# A nanobody against a plant NTF2-related export protein

The target is an NTF2-related export protein from a flowering plant: MAETNKGRSEEEVARAFVNHYYHLFDNDRSSLSTLYNPTSLLTFEGQKIYGVEDIFNKLKQLPFDQCRHLISTVDSQPSSMAGGCGGILVFVSGSIQLHGEDHPLRFSQTFHLVPLPQGSFFIQNEMFRLNYG

The starting nanobody is: QVQLQESGGGLVQAGGSLRLSCAASGRISDGLLLGWFRQAPGKEREFVTAIMWSVGYTNYADSVKGRFTISRDNAKNTAYLQMNSLKPEDTAVYYCAGVDAFLFGGEDEYDYWGQGTQVTVSS

The site combines a target helix bearing Val13, Ala16, Phe17 and His20, a stretch around Thr34, and a hairpin from Leu116 to Phe122. Initially, the binder's CDR2 lies against the helix, CDR3 reaches both helix and hairpin, and CDR1 and the framework meet the hairpin. Numbering is sequential along each chain, not by an antibody scheme. All structures and binding effects here are computed, not measured, and may be mistaken.

## CDR3 and its neighbours

Trial 1 combines Asp100Ser, Phe104Arg and Gly105Ala, and predicted binding is improved. The old residues made little contact. In a shifted pose, Ser100 and Ala105 hydrogen-bond through backbone atoms to the target's Ser120 and Asn37 respectively, while Arg104 bonds to the target's backbone at Ser33 and Thr34. Closer seating of the loop may explain the gain, though no replacement can be credited alone. This becomes the current lead.

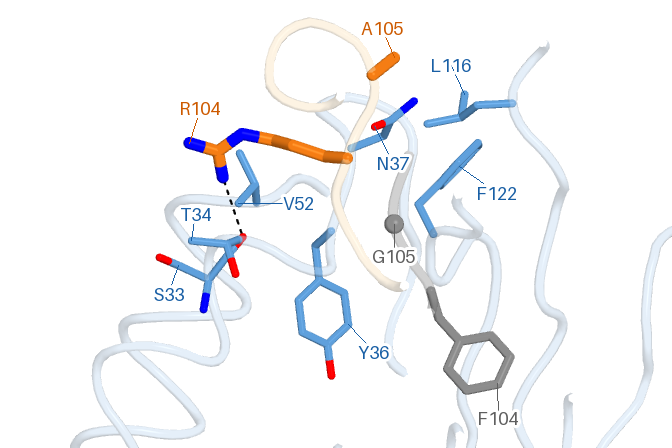
Phe104Arg and Gly105Ala near target Thr34 and Asn37, with the old binder laid onto the new pose; old side chains are gray, new ones orange and target residues blue. The close-ups each come from a single predicted structure, whose polar contacts are dashed; a bond that most other predictions lack is treated as absent in the text.

Trial 2 makes Leu33Phe, Phe102Tyr and Asp108Ser. Predicted binding is greatly reduced, and the binder cannot be placed reliably. Phe102 had rested against the target's Ala16, Phe17, His20 and Phe121, a largely nonpolar patch that may not suit a hydroxyl. The other replacements, beside the target's Gly119 and Leu116, could equally be responsible.

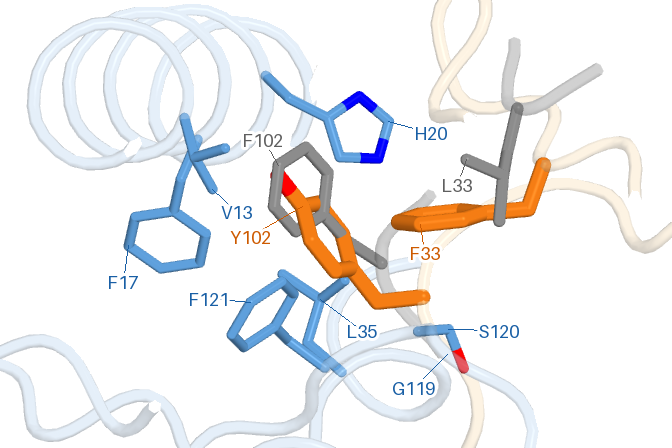
Phe102Tyr and Leu33Phe with target Phe17, His20, Gly119 and Phe121.

With Asp108Leu alone, trial 3 has greatly reduced predicted binding. Aspartate lay against the target's Leu116, whereas leucine only grazes it. Binder Asn59 gains a hydrogen bond, but Ser100 loses its bond to target Ser120. Perhaps the aspartate helps shape CDR3, which a hydrophobic match with a neighbour cannot make up for.

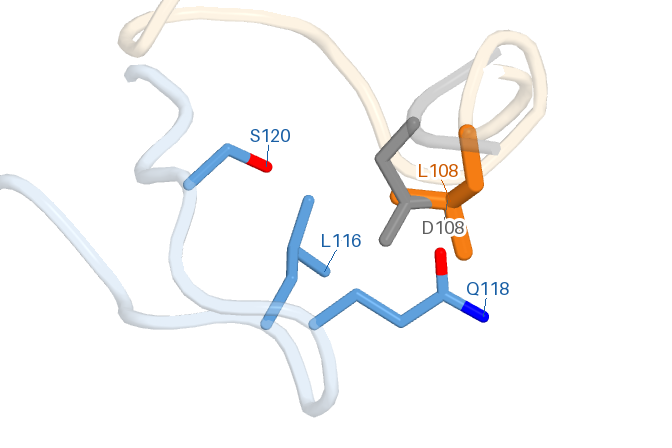
Asp108Leu with target Leu116, Gln118 and Ser120.

In trial 4, Gly56Gln leaves predicted binding essentially unchanged. Both residues merely skim the target's Glu12, so the longer side chain seems to find no partner, and binder Tyr57 loses contact with target Ser9. Glycine stays.

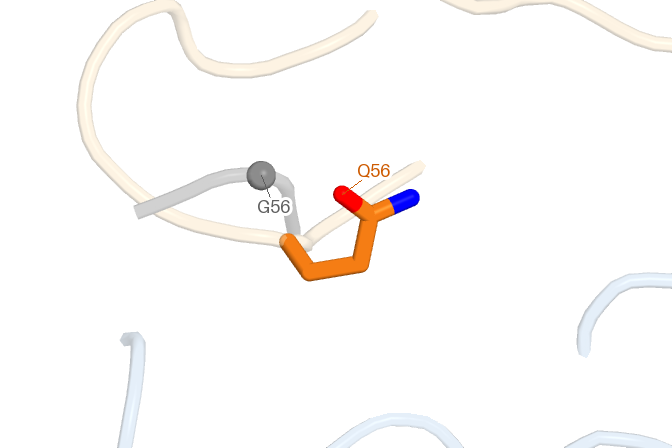
Gly56Gln, with no target residue near enough to be drawn.

Trial 5 pairs Ala101Ser with Glu107Leu, and predicted binding is improved. Ser101 hydrogen-bonds to the target's His20, and Leu107 meets target Ser120, where glutamate had only brushed target Thr34. As the pose shifts, the backbone bond to target Phe121 passes from binder residue 101 to Phe102, and binder Leu103 reaches target Phe17. These gains appear to outweigh lost contacts, including Ser100's bond. Both replacements join the current lead.

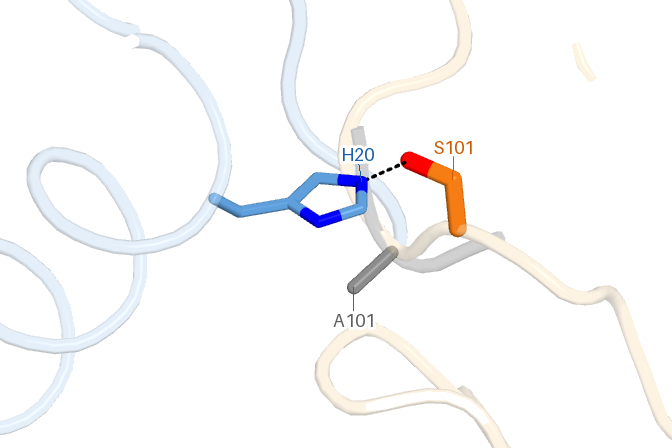
Ala101Ser beside target His20, with the old binder laid onto the new pose.

## Between the helix and the hairpin

Trial 6 introduces Asn59Ser, Phe102Leu and Ala105Gly, and predicted binding is sharply reduced. Ser59 lacks asparagine's bond to the backbone of target Pro117. Leu102 keeps target Ala16 but gives up Phe17, His20 and the bond to Phe121. Gly105 loses alanine's contacts with the target's Leu35, Tyr36 and Phe122. Each side chain is smaller, and their combined loss of contact probably matters.

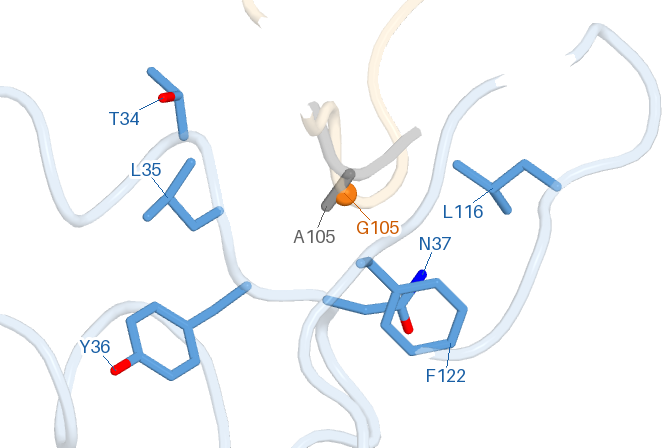
Ala105Gly with target Thr34, Leu35, Tyr36 and Phe122.

Arg104Asp and Ala105His, in trial 7, leave predicted binding much reduced. The pose shifts, and Asp104 keeps the backbone bond to target Phe121 but not the one to Ser120. His105 still touches the target's Tyr36 but misses Leu35 and Phe122. The ring may be too bulky for alanine's niche, although the charge reversal next door clouds that inference.

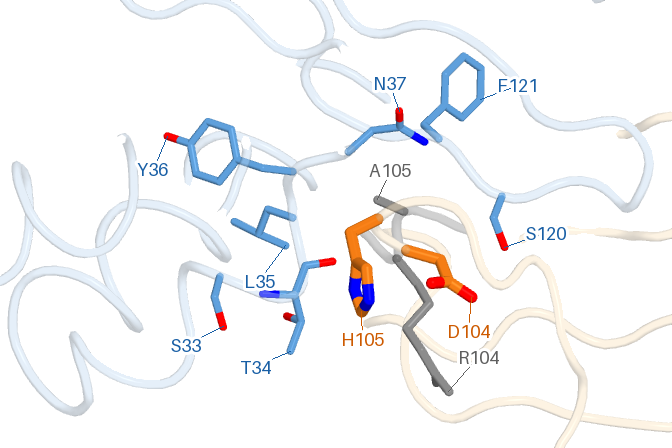
Ala105His and Arg104Asp with target Thr34, Tyr36, Ser120 and Phe121.

Trial 8 brings together Gly31Met, Leu103Asn and Arg104Ser. Predicted binding is greatly reduced, with no dependable model of the complex. Gly31 had hardly any contact and Arg104 bonded through backbone, whereas Leu103 nestled among the target's Phe17, His20, Tyr21 and Leu35. A polar amide in that hydrophobic cluster is a plausible cause, though it is not isolated.

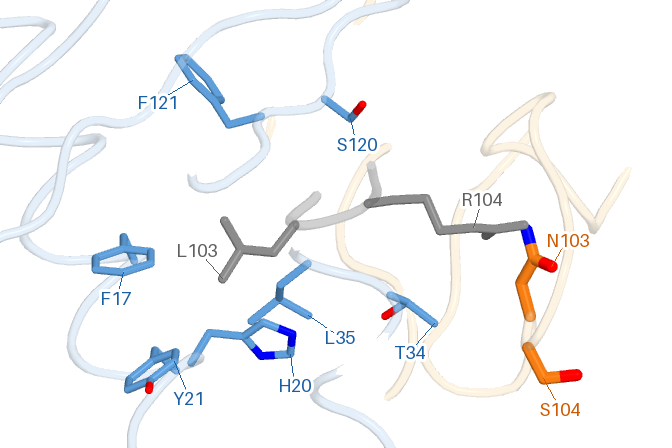
Leu103Asn and Arg104Ser, laid onto the earlier design's pose, with target Phe17, Tyr21, Leu35 and Phe121.

## CDR2 and the tip of CDR3

In trial 9, Tyr57His gives improved predicted binding. Tyrosine leaned on the target's Ser9, Val13 and Phe121. Histidine gives up Phe121, keeps Val13 and hydrogen-bonds to Ser9. A compact ring with polar nitrogens seems well suited to this boundary between polar and greasy surface. His57 enters the current lead.

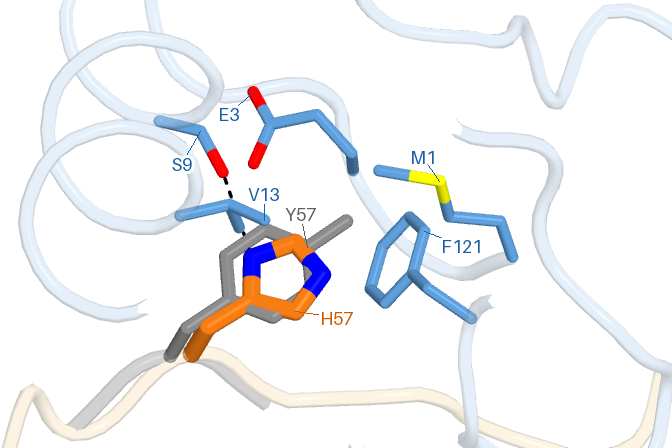
Tyr57His with target Ser9, Val13 and Phe121.

Trial 10 makes Val55His, Asn59Leu and Ala105Thr, and predicted binding is heavily reduced. The model settles on no trustworthy arrangement. Val55 had fitted against the target's Glu12 and Ala16, Asn59 against Gly119, and Ala105 against Tyr36 and Phe122. Crowding at 55 or 105 is possible, but there are no new contacts to check it against.

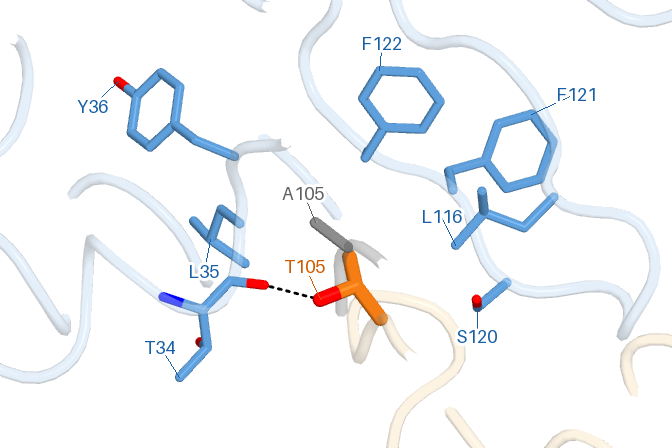
Ala105Thr with target Thr34, Tyr36 and Phe122.

Trial 11 makes Ala105Gly alone, and predicted binding is again greatly reduced. The backbone bond to target Thr34 survives, but the contacts with Tyr36 and Phe122 vanish. The pose shifts, and binder Ser101 and Phe102 no longer lie against target His20. A new salt bridge from binder Arg72 to target Glu3 does not compensate. Alanine's methyl probably both fills a niche and steadies the loop.

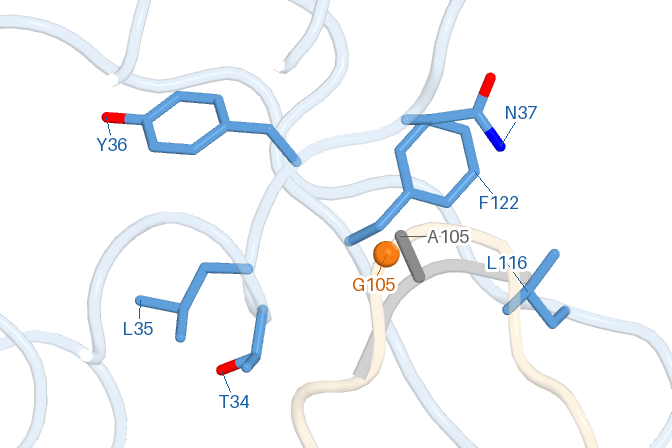
Ala105Gly with target Leu35, Tyr36 and Phe122.

For Asn59Asp, Phe102Trp and Ala105Gly in trial 12, predicted binding is reduced. Asp59 scarcely reaches target Gly119, and Gly105 again lacks alanine's contacts. In a shifted pose, Trp102 spreads onto the target's Val13 and Phe121 but leaves His20, as does binder Ser101. The loss is milder than with Ala105Gly alone, so the broad indole may partly compensate, though its effect cannot be separated from Asp59's.

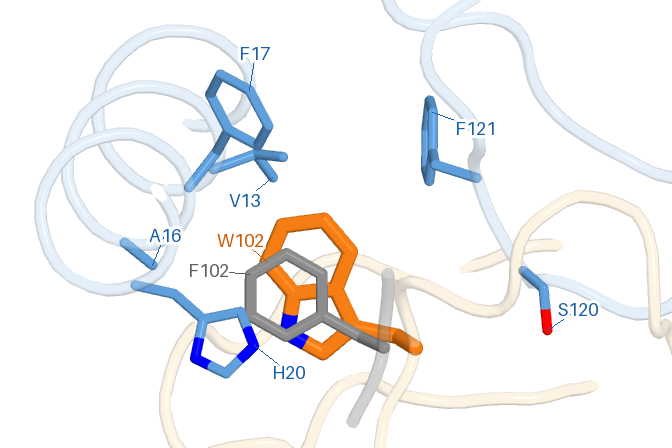
Phe102Trp with target Val13, Phe17, His20 and Phe121.

## The hairpin turn and the rim

Trial 13, Asn59Arg, leaves predicted binding about unchanged. Asparagine rested on the target's Gly119; arginine also reaches Pro117 and hydrogen-bonds to the backbone of Leu116. The cost of ordering a long, flexible side chain may cancel these additions. Asn59 is retained.

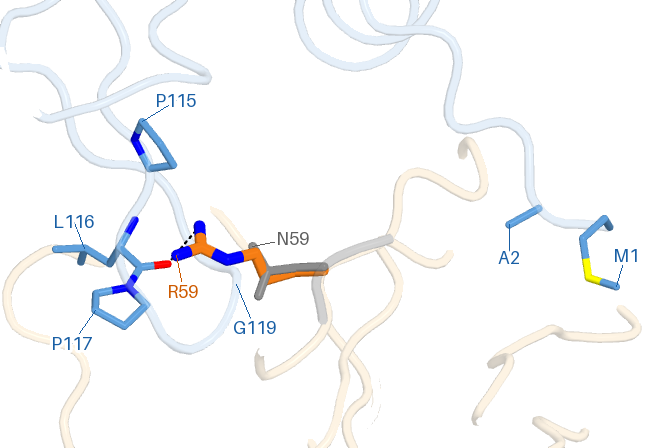
Asn59Arg with target Leu116, Pro117 and Gly119.

Predicted binding with Asn59Val, in trial 14, is likewise unchanged. Valine makes only glancing contact with the target's Pro117 and Gly119. Since more contact and less give similar results, position 59 appears to contribute little. The current lead stands.

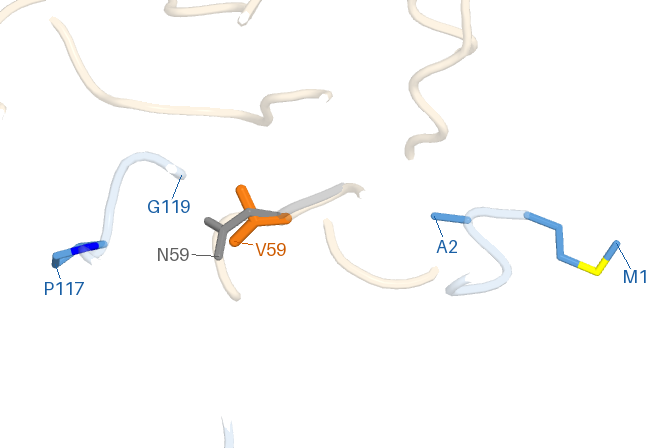
Asn59Val with target Pro117 and Gly119.

Trial 15 combines His57Asn, Gly106Phe and Leu107Lys, and predicted binding is strongly reduced. Asn57 keeps target Val13 but loses the bond to Ser9. Phe106 finds the target's Asn37 and Pro38, while Lys107 loses leucine's faint contact with Leu116. Binder Arg104 also loses its bond to target Ser120. The lost bonds, or replacing a flexible glycine, could account for the decline.

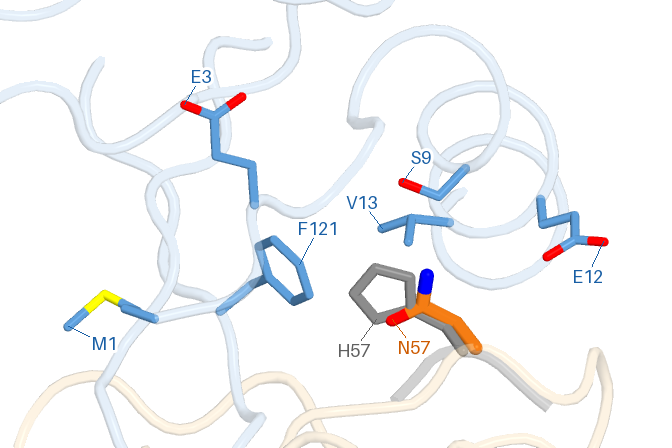
His57Asn with target Ser9, Val13 and Phe121.

Gly31Tyr, in trial 16, leaves predicted binding much the same. Tyrosine covers the target's His20, which glycine barely reached, but binder Ser101 and Phe102 stop resting on that residue. The ring seems to exchange one contact for another, and it is not carried forward.

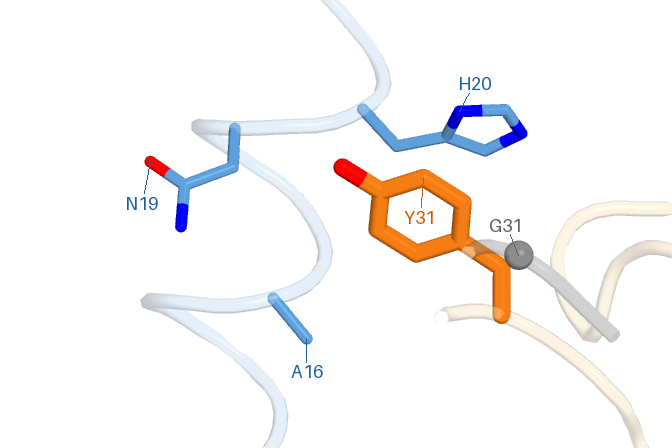
Gly31Tyr with target Ala16, Asn19 and His20.

Trial 17 makes Met52Ile, and predicted binding is improved. Methionine touched the target's Val13. Isoleucine lies against target Phe121 instead, and binder Phe102 now closes on that ring too. The stiffer, branched side chain may help organize a hydrophobic cluster there. Ile52 is kept.

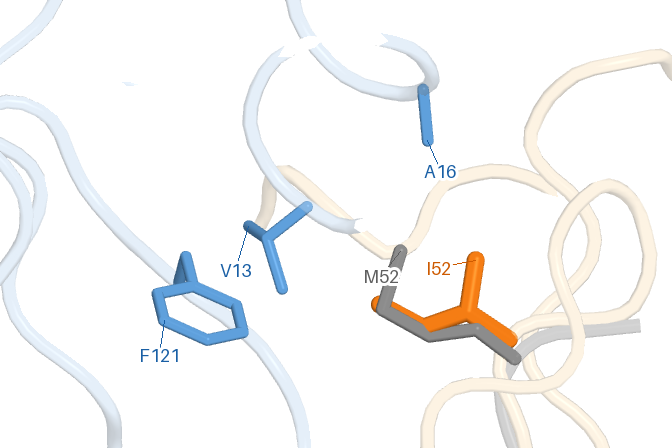
Met52Ile with target Val13, Ala16 and Phe121.

## The interface as a whole

The best design overall carries Met52Ile, Tyr57His, Asp100Ser, Ala101Ser, Phe104Arg, Gly105Ala and Glu107Leu. Its predicted binding is greatly improved over the start, and its interface is modelled with confidence.

Its sequence is: QVQLQESGGGLVQAGGSLRLSCAASGRISDGLLLGWFRQAPGKEREFVTAIIWSVGHTNYADSVKGRFTISRDNAKNTAYLQMNSLKPEDTAVYYCAGVSSFLRAGLDEYDYWGQGTQVTVSS

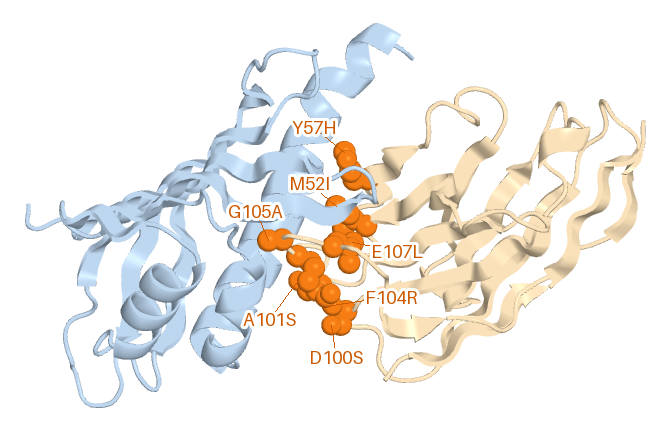
The final complex, with the target pale blue, the binder pale orange and side chains that differ from the start as orange spheres.

The predictions favor a CDR3 that combines backbone bonds with hydrophobic fit. Binder Phe102 and Arg104 bond to the backbone of target Phe121, and Ala105 to that of Thr34. An aromatic ring at 102 and leucine at 103 cover the target's Phe17 and His20, with serine at 101 bonding to His20. The methyl of Ala105 fits against the target's Tyr36 and Phe122.

In CDR2, they favor a branched hydrophobic residue at 52 for target Phe121 and histidine at 57 for target Ser9. Binder Leu33, Phe37, Phe47 and Tyr110 hold the hairpin turn around target Gln118 and Gly119, while positions 31, 56 and 59 tolerate the single replacements tried.

The clearest things to avoid, by these predictions, are glycine at 105 and leucine at 108. Larger residues at 105, a smaller one at 102 and a polar one at 103 also look unfavourable, although they were tried only alongside other replacements.